# Fitting a nanobody to ribosomal protein uS17

A histidine supplies the only aromatic ring in this site on bacterial small ribosomal subunit protein uS17. Lysines, threonines and branched hydrophobic residues make up much of the rest.

Target sequence: MADNSLNKQKHGVITGTVVSDKMNQTRVVEVKSRKTHPKYKKIYTVSKRFKVHDPKNSSHLGDTVAFIPSKPFSKTKKFIIVTK

Starting nanobody: QVKLEESGGGLVQAGRSLRLSCAASEHTSRILLMGWFRQAPGKERESVAVINYDGDITSYADSVKGRFTISRDNAKKTLYLQMNSLKPEDTAVYYCAALLRSDLYGWSWGQGTQVTVSS

In silico complex, binder last:
Amino acid sequence: MADNSLNKQKHGVITGTVVSDKMNQTRVVEVKSRKTHPKYKKIYTVSKRFKVHDPKNSSHLGDTVAFIPSKPFSKTKKFIIVTK
Amino acid sequence: QVKLEESGGGLVQAGRSLRLSCAASEHTSRILLMGWFRQAPGKERESVAVINYDGDITSYADSVKGRFTISRDNAKKTLYLQMNSLKPEDTAVYYCAALLRSDLYGWSWGQGTQVTVSS
Repeated sequence: MADNSLNKQKHGVITGTVVSDKMNQTRVVEVKSRKTHPKYKKIYTVSKRFKVHDPKNSSHLGDTVAFIPSKPFSKTKKFIIVTK
Repeated sequence: QVKLEESGGGLVQAGRSLRLSCAASEHTSRILLMGWFRQAPGKERESVAVINYDGDITSYADSVKGRFTISRDNAKKTLYLQMNSLKPEDTAVYYCAALLRSDLYGWSWGQGTQVTVSS
């Protein structure tokens, strides 16, 4: 899916790359998507970073991970990593 | 290559319940997640509910929270969706899906089962 995939997966599983593993039980995951500018028709990359709960500290910098929206387990995190 | 076959769809009055089933060719830990998605006419496919292998992590779309329950029976290799308090806006083709650990971007899909909720 070249564009708009993040907007189309608002209730599903999100996949991205861990870009920070410095916090206990928390990872920052970067999700990239490609967008087409509606006026100029040029493709550009949009990235978004999510704070994701990782209760076992199981994912590390550079890993590709999947995460899903979570029930409130923490005030600061709305997502949980799906473990292997 | 997980094979998925949905059943249990049909026509039902608003306020009533349906239970969907999905038979899978395997229910092993190689499957990271299973889930139900739906697609209404003229709309894009959306996630309804997902569950991990152990069954202890679930997630629901806001529009179905409190009404729908996902569950799985690994011994029977079957995924379920209990749909209570059905509304006409729940009308859609419902798809069973599995996400393998080896391909985090590639859902395997069933053929779909039609659910129609009449007002």

Every structure here is computed, and the effect of each substitution is inferred from those predictions rather than measured. Numbering runs sequentially along each chain, not by an antibody scheme. Residues belong to the binder unless marked as the target's. Each mutant is made from the baseline, the best design so far, and compared with it.

## Mutant 1

Q: The starting design has no dependable pose, so L32 in CDR1 and V50 in CDR2 have no assignable contacts. Is L32->V/V50->F likely to strengthen binding?

A: Yes, likely, and this becomes the baseline. V32 rests on target T83, while F50 covers target H11, G12 and V13. The ring may supply surface that valine lacks, though neither substitution is tested alone.

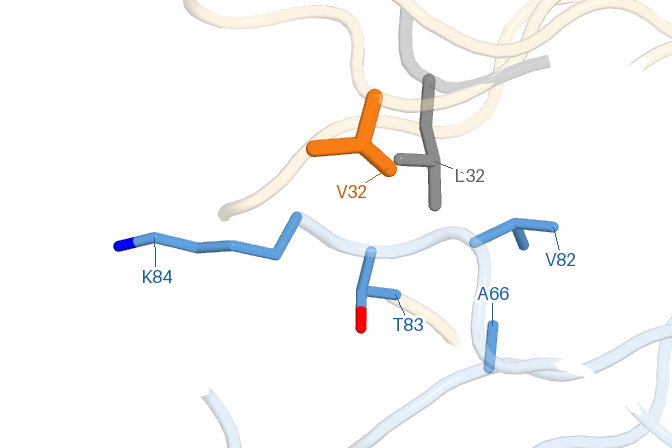
L32->V near target V82 and T83, with the old side chain gray, the new one orange and target residues blue. Each close-up shows one of several predicted models, with close polar atoms joined by dashes; the discussion ignores those that don't recur across predictions.

## Mutant 2

Q: L33 in CDR1 lies against target V13 and V82. With L33->V, would the binder be expected to hold on more firmly?

A: No, about as firmly, so the baseline stays. V33 reaches only target V82, but N52 now also leans on that residue and I57 meets target I68, perhaps offsetting the loss.

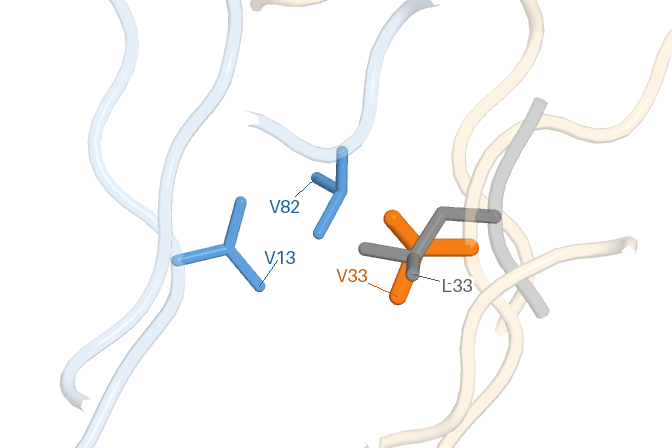
L33->V beside target V13 and V82.

## Mutant 3

Q: G106 in CDR3 makes no lasting contact. Would G106->S be preferred over the baseline?

A: Yes, it is predicted to bind better and is carried forward. S106 only grazes target K8, while D54 gains packing and a salt bridge with target K84. Serine is less flexible than glycine and may steady the loop.

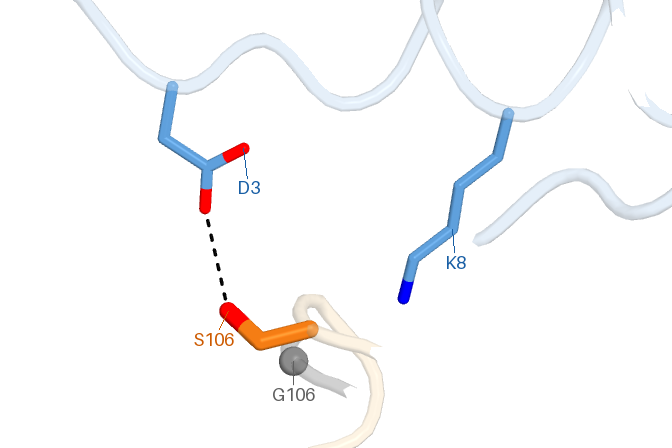
G106->S near target D3 and K8.

## Mutant 4

Q: N52 in CDR2 brushes target V82, and S106 brushes target K8. L104 in CDR3 sits against target T64, V65 and T83, with a backbone hydrogen bond to target T15. Would N52->V/L104->Y/S106->T leave binding unaffected?

A: No, predicted binding drops sharply, and no reliable pose remains. Tyrosine may not fit where leucine nestles, but any of the three could be responsible.

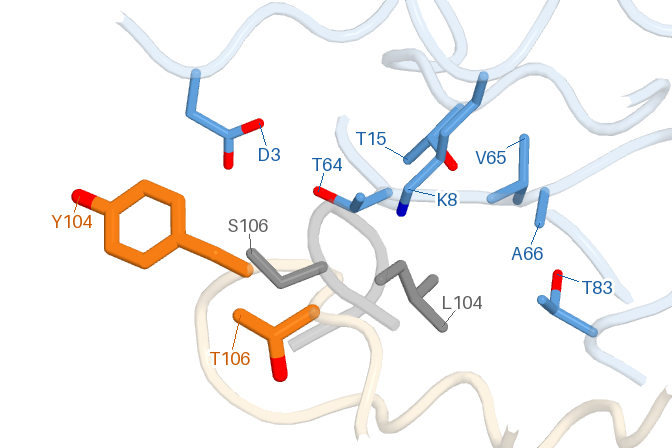
L104->Y/S106->T laid onto the baseline pose, near target K8, T15, T64, V65 and T83.

## Mutant 5

Q: F50 covers target H11, G12 and V13. Y105 in CDR3 lies on target S5, T15 and T64 and has a backbone hydrogen bond to target K8. Is F50->V/Y105->S likely to strengthen binding?

A: No, it probably weakens it greatly, and the model cannot place the binder with confidence. Removing both rings plausibly strips away too much contact surface.

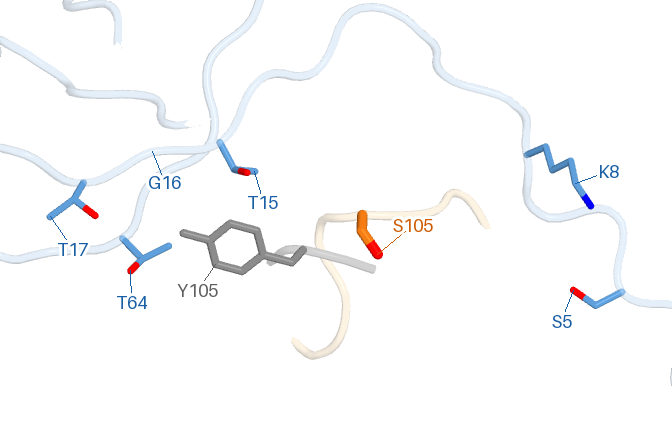
Y105->S near target S5, K8, T15 and T64.

## Mutant 6

Q: F50 lies across target H11 through V13, and L104 engages target T15, T64, V65 and T83. Would F50->Y/L104->E give a firmer predicted hold?

A: No, a less firm one. Y50 hydrogen-bonds to the backbone of target H11 and touches target V13, but E104 finds no stable partner. The pose shifts, and D56 pairs with target K56 while R45 loses its backbone hydrogen bond to target H11. A charge may be poorly suited to leucine's largely nonpolar seat.

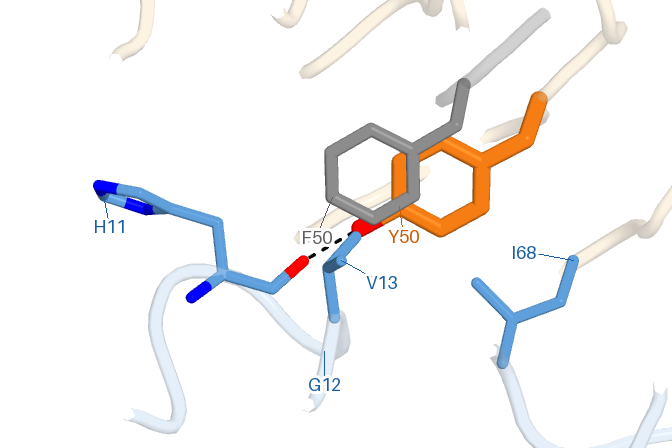
F50->Y beside target H11, G12, V13 and I68.

## Mutant 7

Q: R101 in CDR3 just reaches target T83. Would R101->S be preferred over the baseline?

A: No, neither is predicted to bind better, and the baseline stands. S101 makes no regular contact, suggesting that the arginine adds little. The R45 bond to target H11 and D54's packing on target K84 also go, at no evident cost.

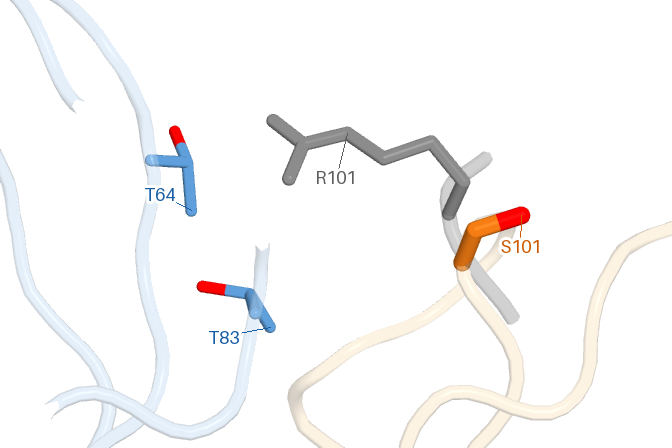
R101->S near target T64 and T83.

## Mutant 8

Q: R30 in CDR1 skims target K84, F50 covers target H11 through V13, and Y105 engages target S5, K8, T15 and T64. Would R30->F/F50->G/Y105->W leave binding unaffected?

A: No, modelled binding falls steeply, with no trustworthy pose. Glycine may leave a gap at 50 and tryptophan may crowd 105, but the three effects cannot be separated.

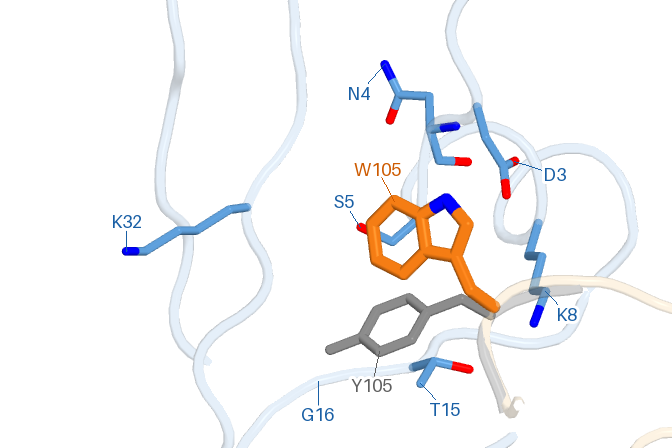
Y105->W laid onto the baseline pose, near target S5, K8 and T15.

## Mutant 9

Q: R30 and N52 lightly touch target K84 and V82, respectively. Is R30->W/N52->I likely to strengthen binding?

A: No, it probably weakens it a great deal, and the pose becomes uncertain. Such faint contacts do not explain the loss. As in mutant 4, a branched hydrophobic residue at 52 accompanies it, so asparagine may help shape CDR2.

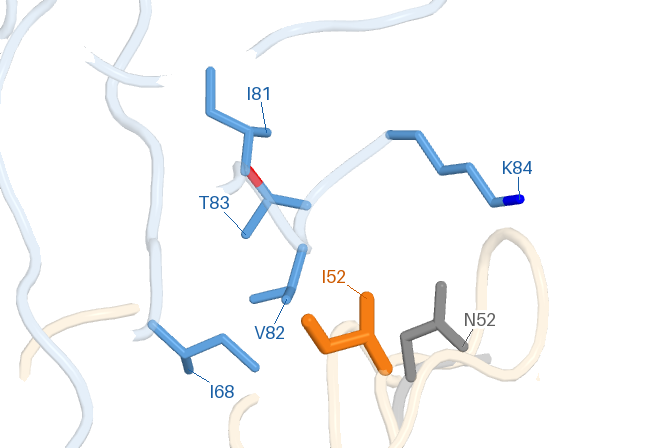
N52->I laid onto the baseline pose, near target I68, I81 and V82.

## Mutant 10

Q: V32 rests on target T83, and L100 in CDR3 has no persistent contact. With V32->F/L100->G, would the binder be expected to grip more firmly?

A: No, less firmly. F32 still meets target T83, G100 stays unengaged, N52 gains packing on target V82, and R45 loses its bond to target H11. The contacts offer no clear cause, though glycine might loosen CDR3.

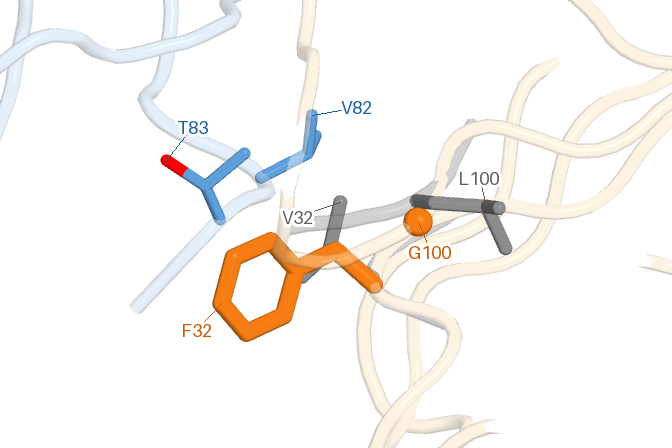
V32->F/L100->G near target V82 and T83.

## Mutant 11

Q: In CDR2, I57 lies against target I80, and S59 grazes target I68. Would I57->R/S59->P be preferred over the baseline?

A: No, the baseline is predicted to bind better, and the mutant has no dependable pose. Arginine brings charge to a hydrophobic contact and proline removes a backbone hydrogen-bond donor, so either could be at fault.

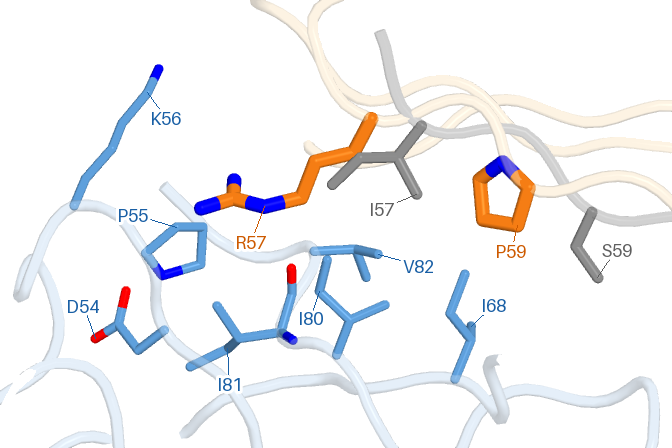
I57->R/S59->P near target K56, I68 and I80.

## Mutant 12

Q: S106 makes only slight contact with target K8. Would S106->E leave binding unaffected?

A: No, predicted binding drops. E106 forms no lasting contact, even with that lysine, and the pose shifts. Y105 gains contacts along target T64 to A66, but L33, R45 and D54 lose theirs with target V13, H11 and K84, apart from the D54 salt bridge. Glutamate may be too long, or repelled by nearby target D3.

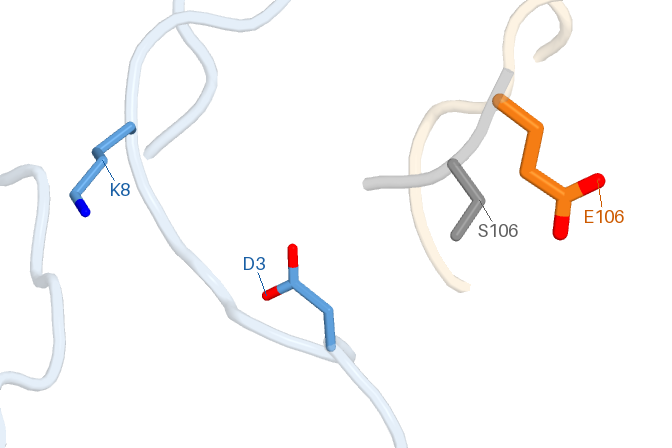
S106->E near target D3 and K8.

## Mutant 13

Q: L33 touches target V13 and V82, F50 covers target H11 through V13, and Y53 in CDR2 has no regular partner. Is L33->V/F50->I/Y53->R likely to strengthen binding?

A: Yes, likely by a wide margin, and this becomes the baseline. V33 keeps target V82, I50 fits against target G12 and I68, and R53 remains unengaged.

The pose shifts, so that S47 bonds backbone to backbone with target Q9, S59 hydrogen-bonds to target K8, and N52 presses on target V82. R45 releases target H11, and D54 releases target K84. Smaller hydrophobic side chains may allow this new seating, but L33->V alone was neutral and neither other substitution is isolated.

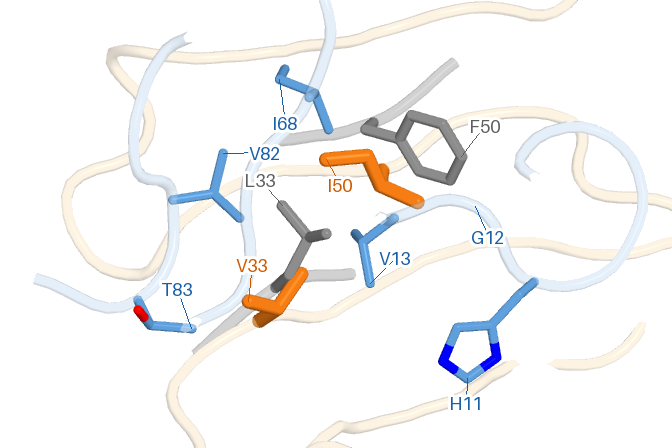
F50->I/L33->V among target H11, G12, V13, I68 and V82.

## Mutant 14

Q: In this pose R101 has no lasting contact. Would R101->S give a firmer predicted hold?

A: No, about the same, so arginine stays. S101 is equally unengaged, as expected of a position outside the interface.

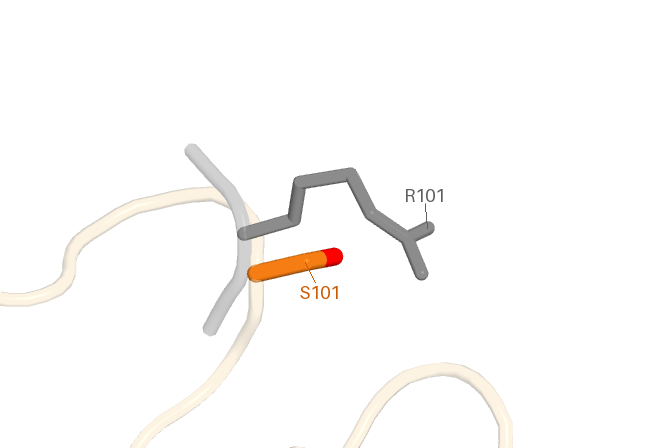
R101->S, with no target residue close enough to be drawn.

## Mutant 15

Q: V32 sits on target T83, while R101 has no steady partner. Would V32->A/R101->S be preferred over the baseline?

A: No, the two are predicted to bind about equally, and the baseline is kept. A32 still reaches target T83 and S101 stays clear, so a methyl group seems sufficient at 32.

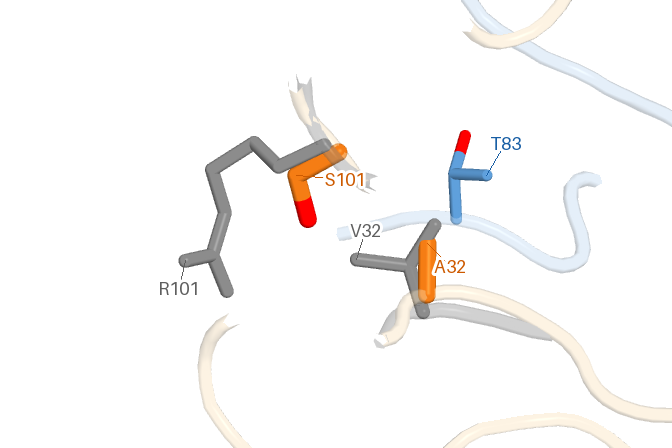
V32->A/R101->S, with target T83 drawn.

## Mutant 16

Q: T58 in CDR2 only brushes target I68. Would T58->L leave binding unaffected?

A: No, computed binding drops sharply, leaving no credible pose. The light contact cannot account for this. Threonine suits extended backbones and may hold the neighbouring I57 and S59 in place.

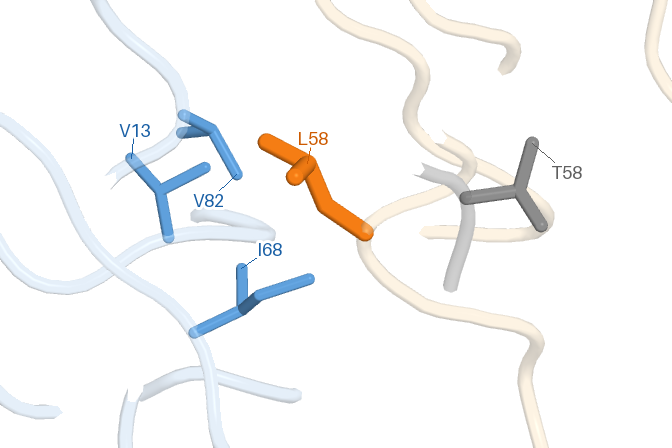
T58->L laid onto the baseline pose, near target V13, I68 and V82.

## Mutant 17

Q: V32 rests against target T83. Is V32->A alone likely to strengthen binding?

A: No, it is probably neutral, and valine stays. A32 preserves the contact, again suggesting that valine's extra carbons contribute little.

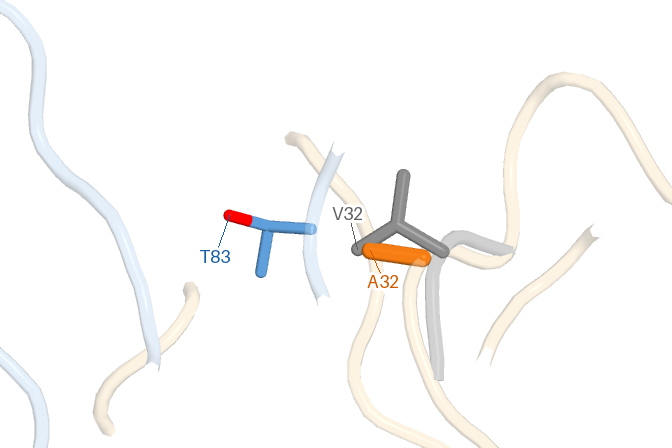
V32->A beside target T83.

## Mutant 18

Q: V33 lies on target V82, S59 hydrogen-bonds to target K8, and L99 in CDR3 skims target V13. With V33->F/S59->G/L99->I, would the binder be expected to hold on more firmly?

A: No, far less firmly, and no reliable pose emerges. Phenylalanine may overfill a space that accepts valine or leucine, and glycine has no hydroxyl to offer the lysine. No single substitution can be blamed.

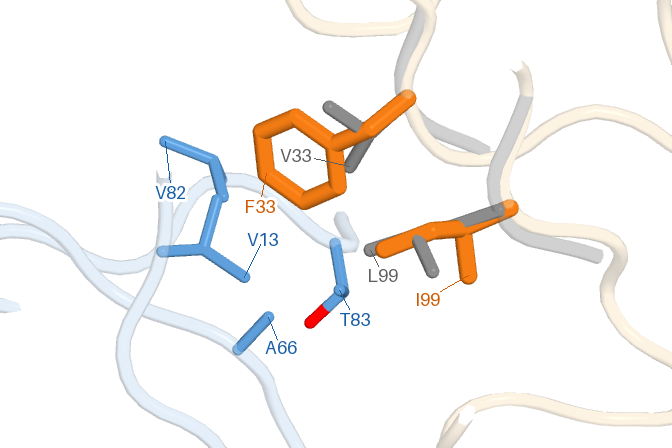
V33->F/L99->I laid onto the baseline pose, near target V13 and V82.

## What this target wants

The best design is mutant 13, which differs from the start by L32->V/L33->V/V50->I/Y53->R/G106->S. It is predicted to bind far better than the start, with moderate confidence in its interface.

Final sequence: QVKLEESGGGLVQAGRSLRLSCAASEHTSRIVVMGWFRQAPGKERESVAIINRDGDITSYADSVKGRFTISRDNAKKTLYLQMNSLKPEDTAVYYCAALLRSDLYSWSWGQGTQVTVSS

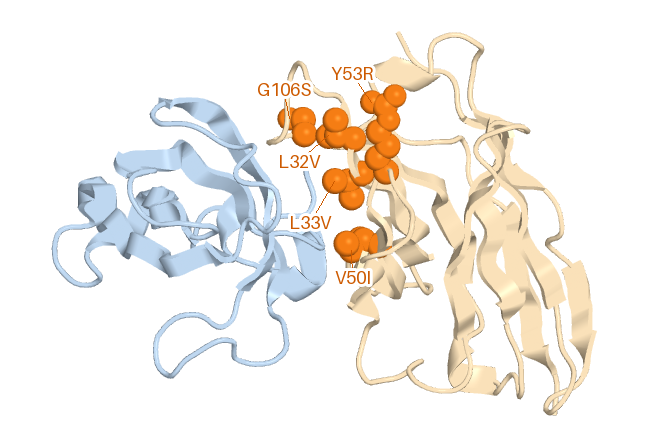
The final complex, with the target pale blue, the binder pale orange and side chains that differ from the start as orange spheres.

The predictions favor aliphatic side chains on the target's hydrophobic patch: V33 on target V82, I50 on target G12 and I68, and I57 on target I80. In CDR3 they favor L104 against target T64, V65 and T83, with its backbone bonded to target T15, and the Y105 ring on target T15 and T64. Target H11 lies against F37 and W107, and W107 also hydrogen-bonds to it and touches target V13.

Polar partners complete the modelled interface. E44 and D54 form salt bridges with target K10 and K56, S59 bonds to target K8, and the S47 backbone pairs with target Q9. Of these, only 59 is varied, and never alone.

The predictions also favor serine at 106, threonine at 58 and, less certainly, asparagine at 52. Position 32 accepts valine or alanine, and 101 accepts arginine or serine. The clearest substitutions to avoid are leucine at 58 and glutamate at 106. Evidence from combined substitutions further cautions against charge at 57 or 104, valine or glycine at 50, added bulk at 32 or 33, and replacing Y105.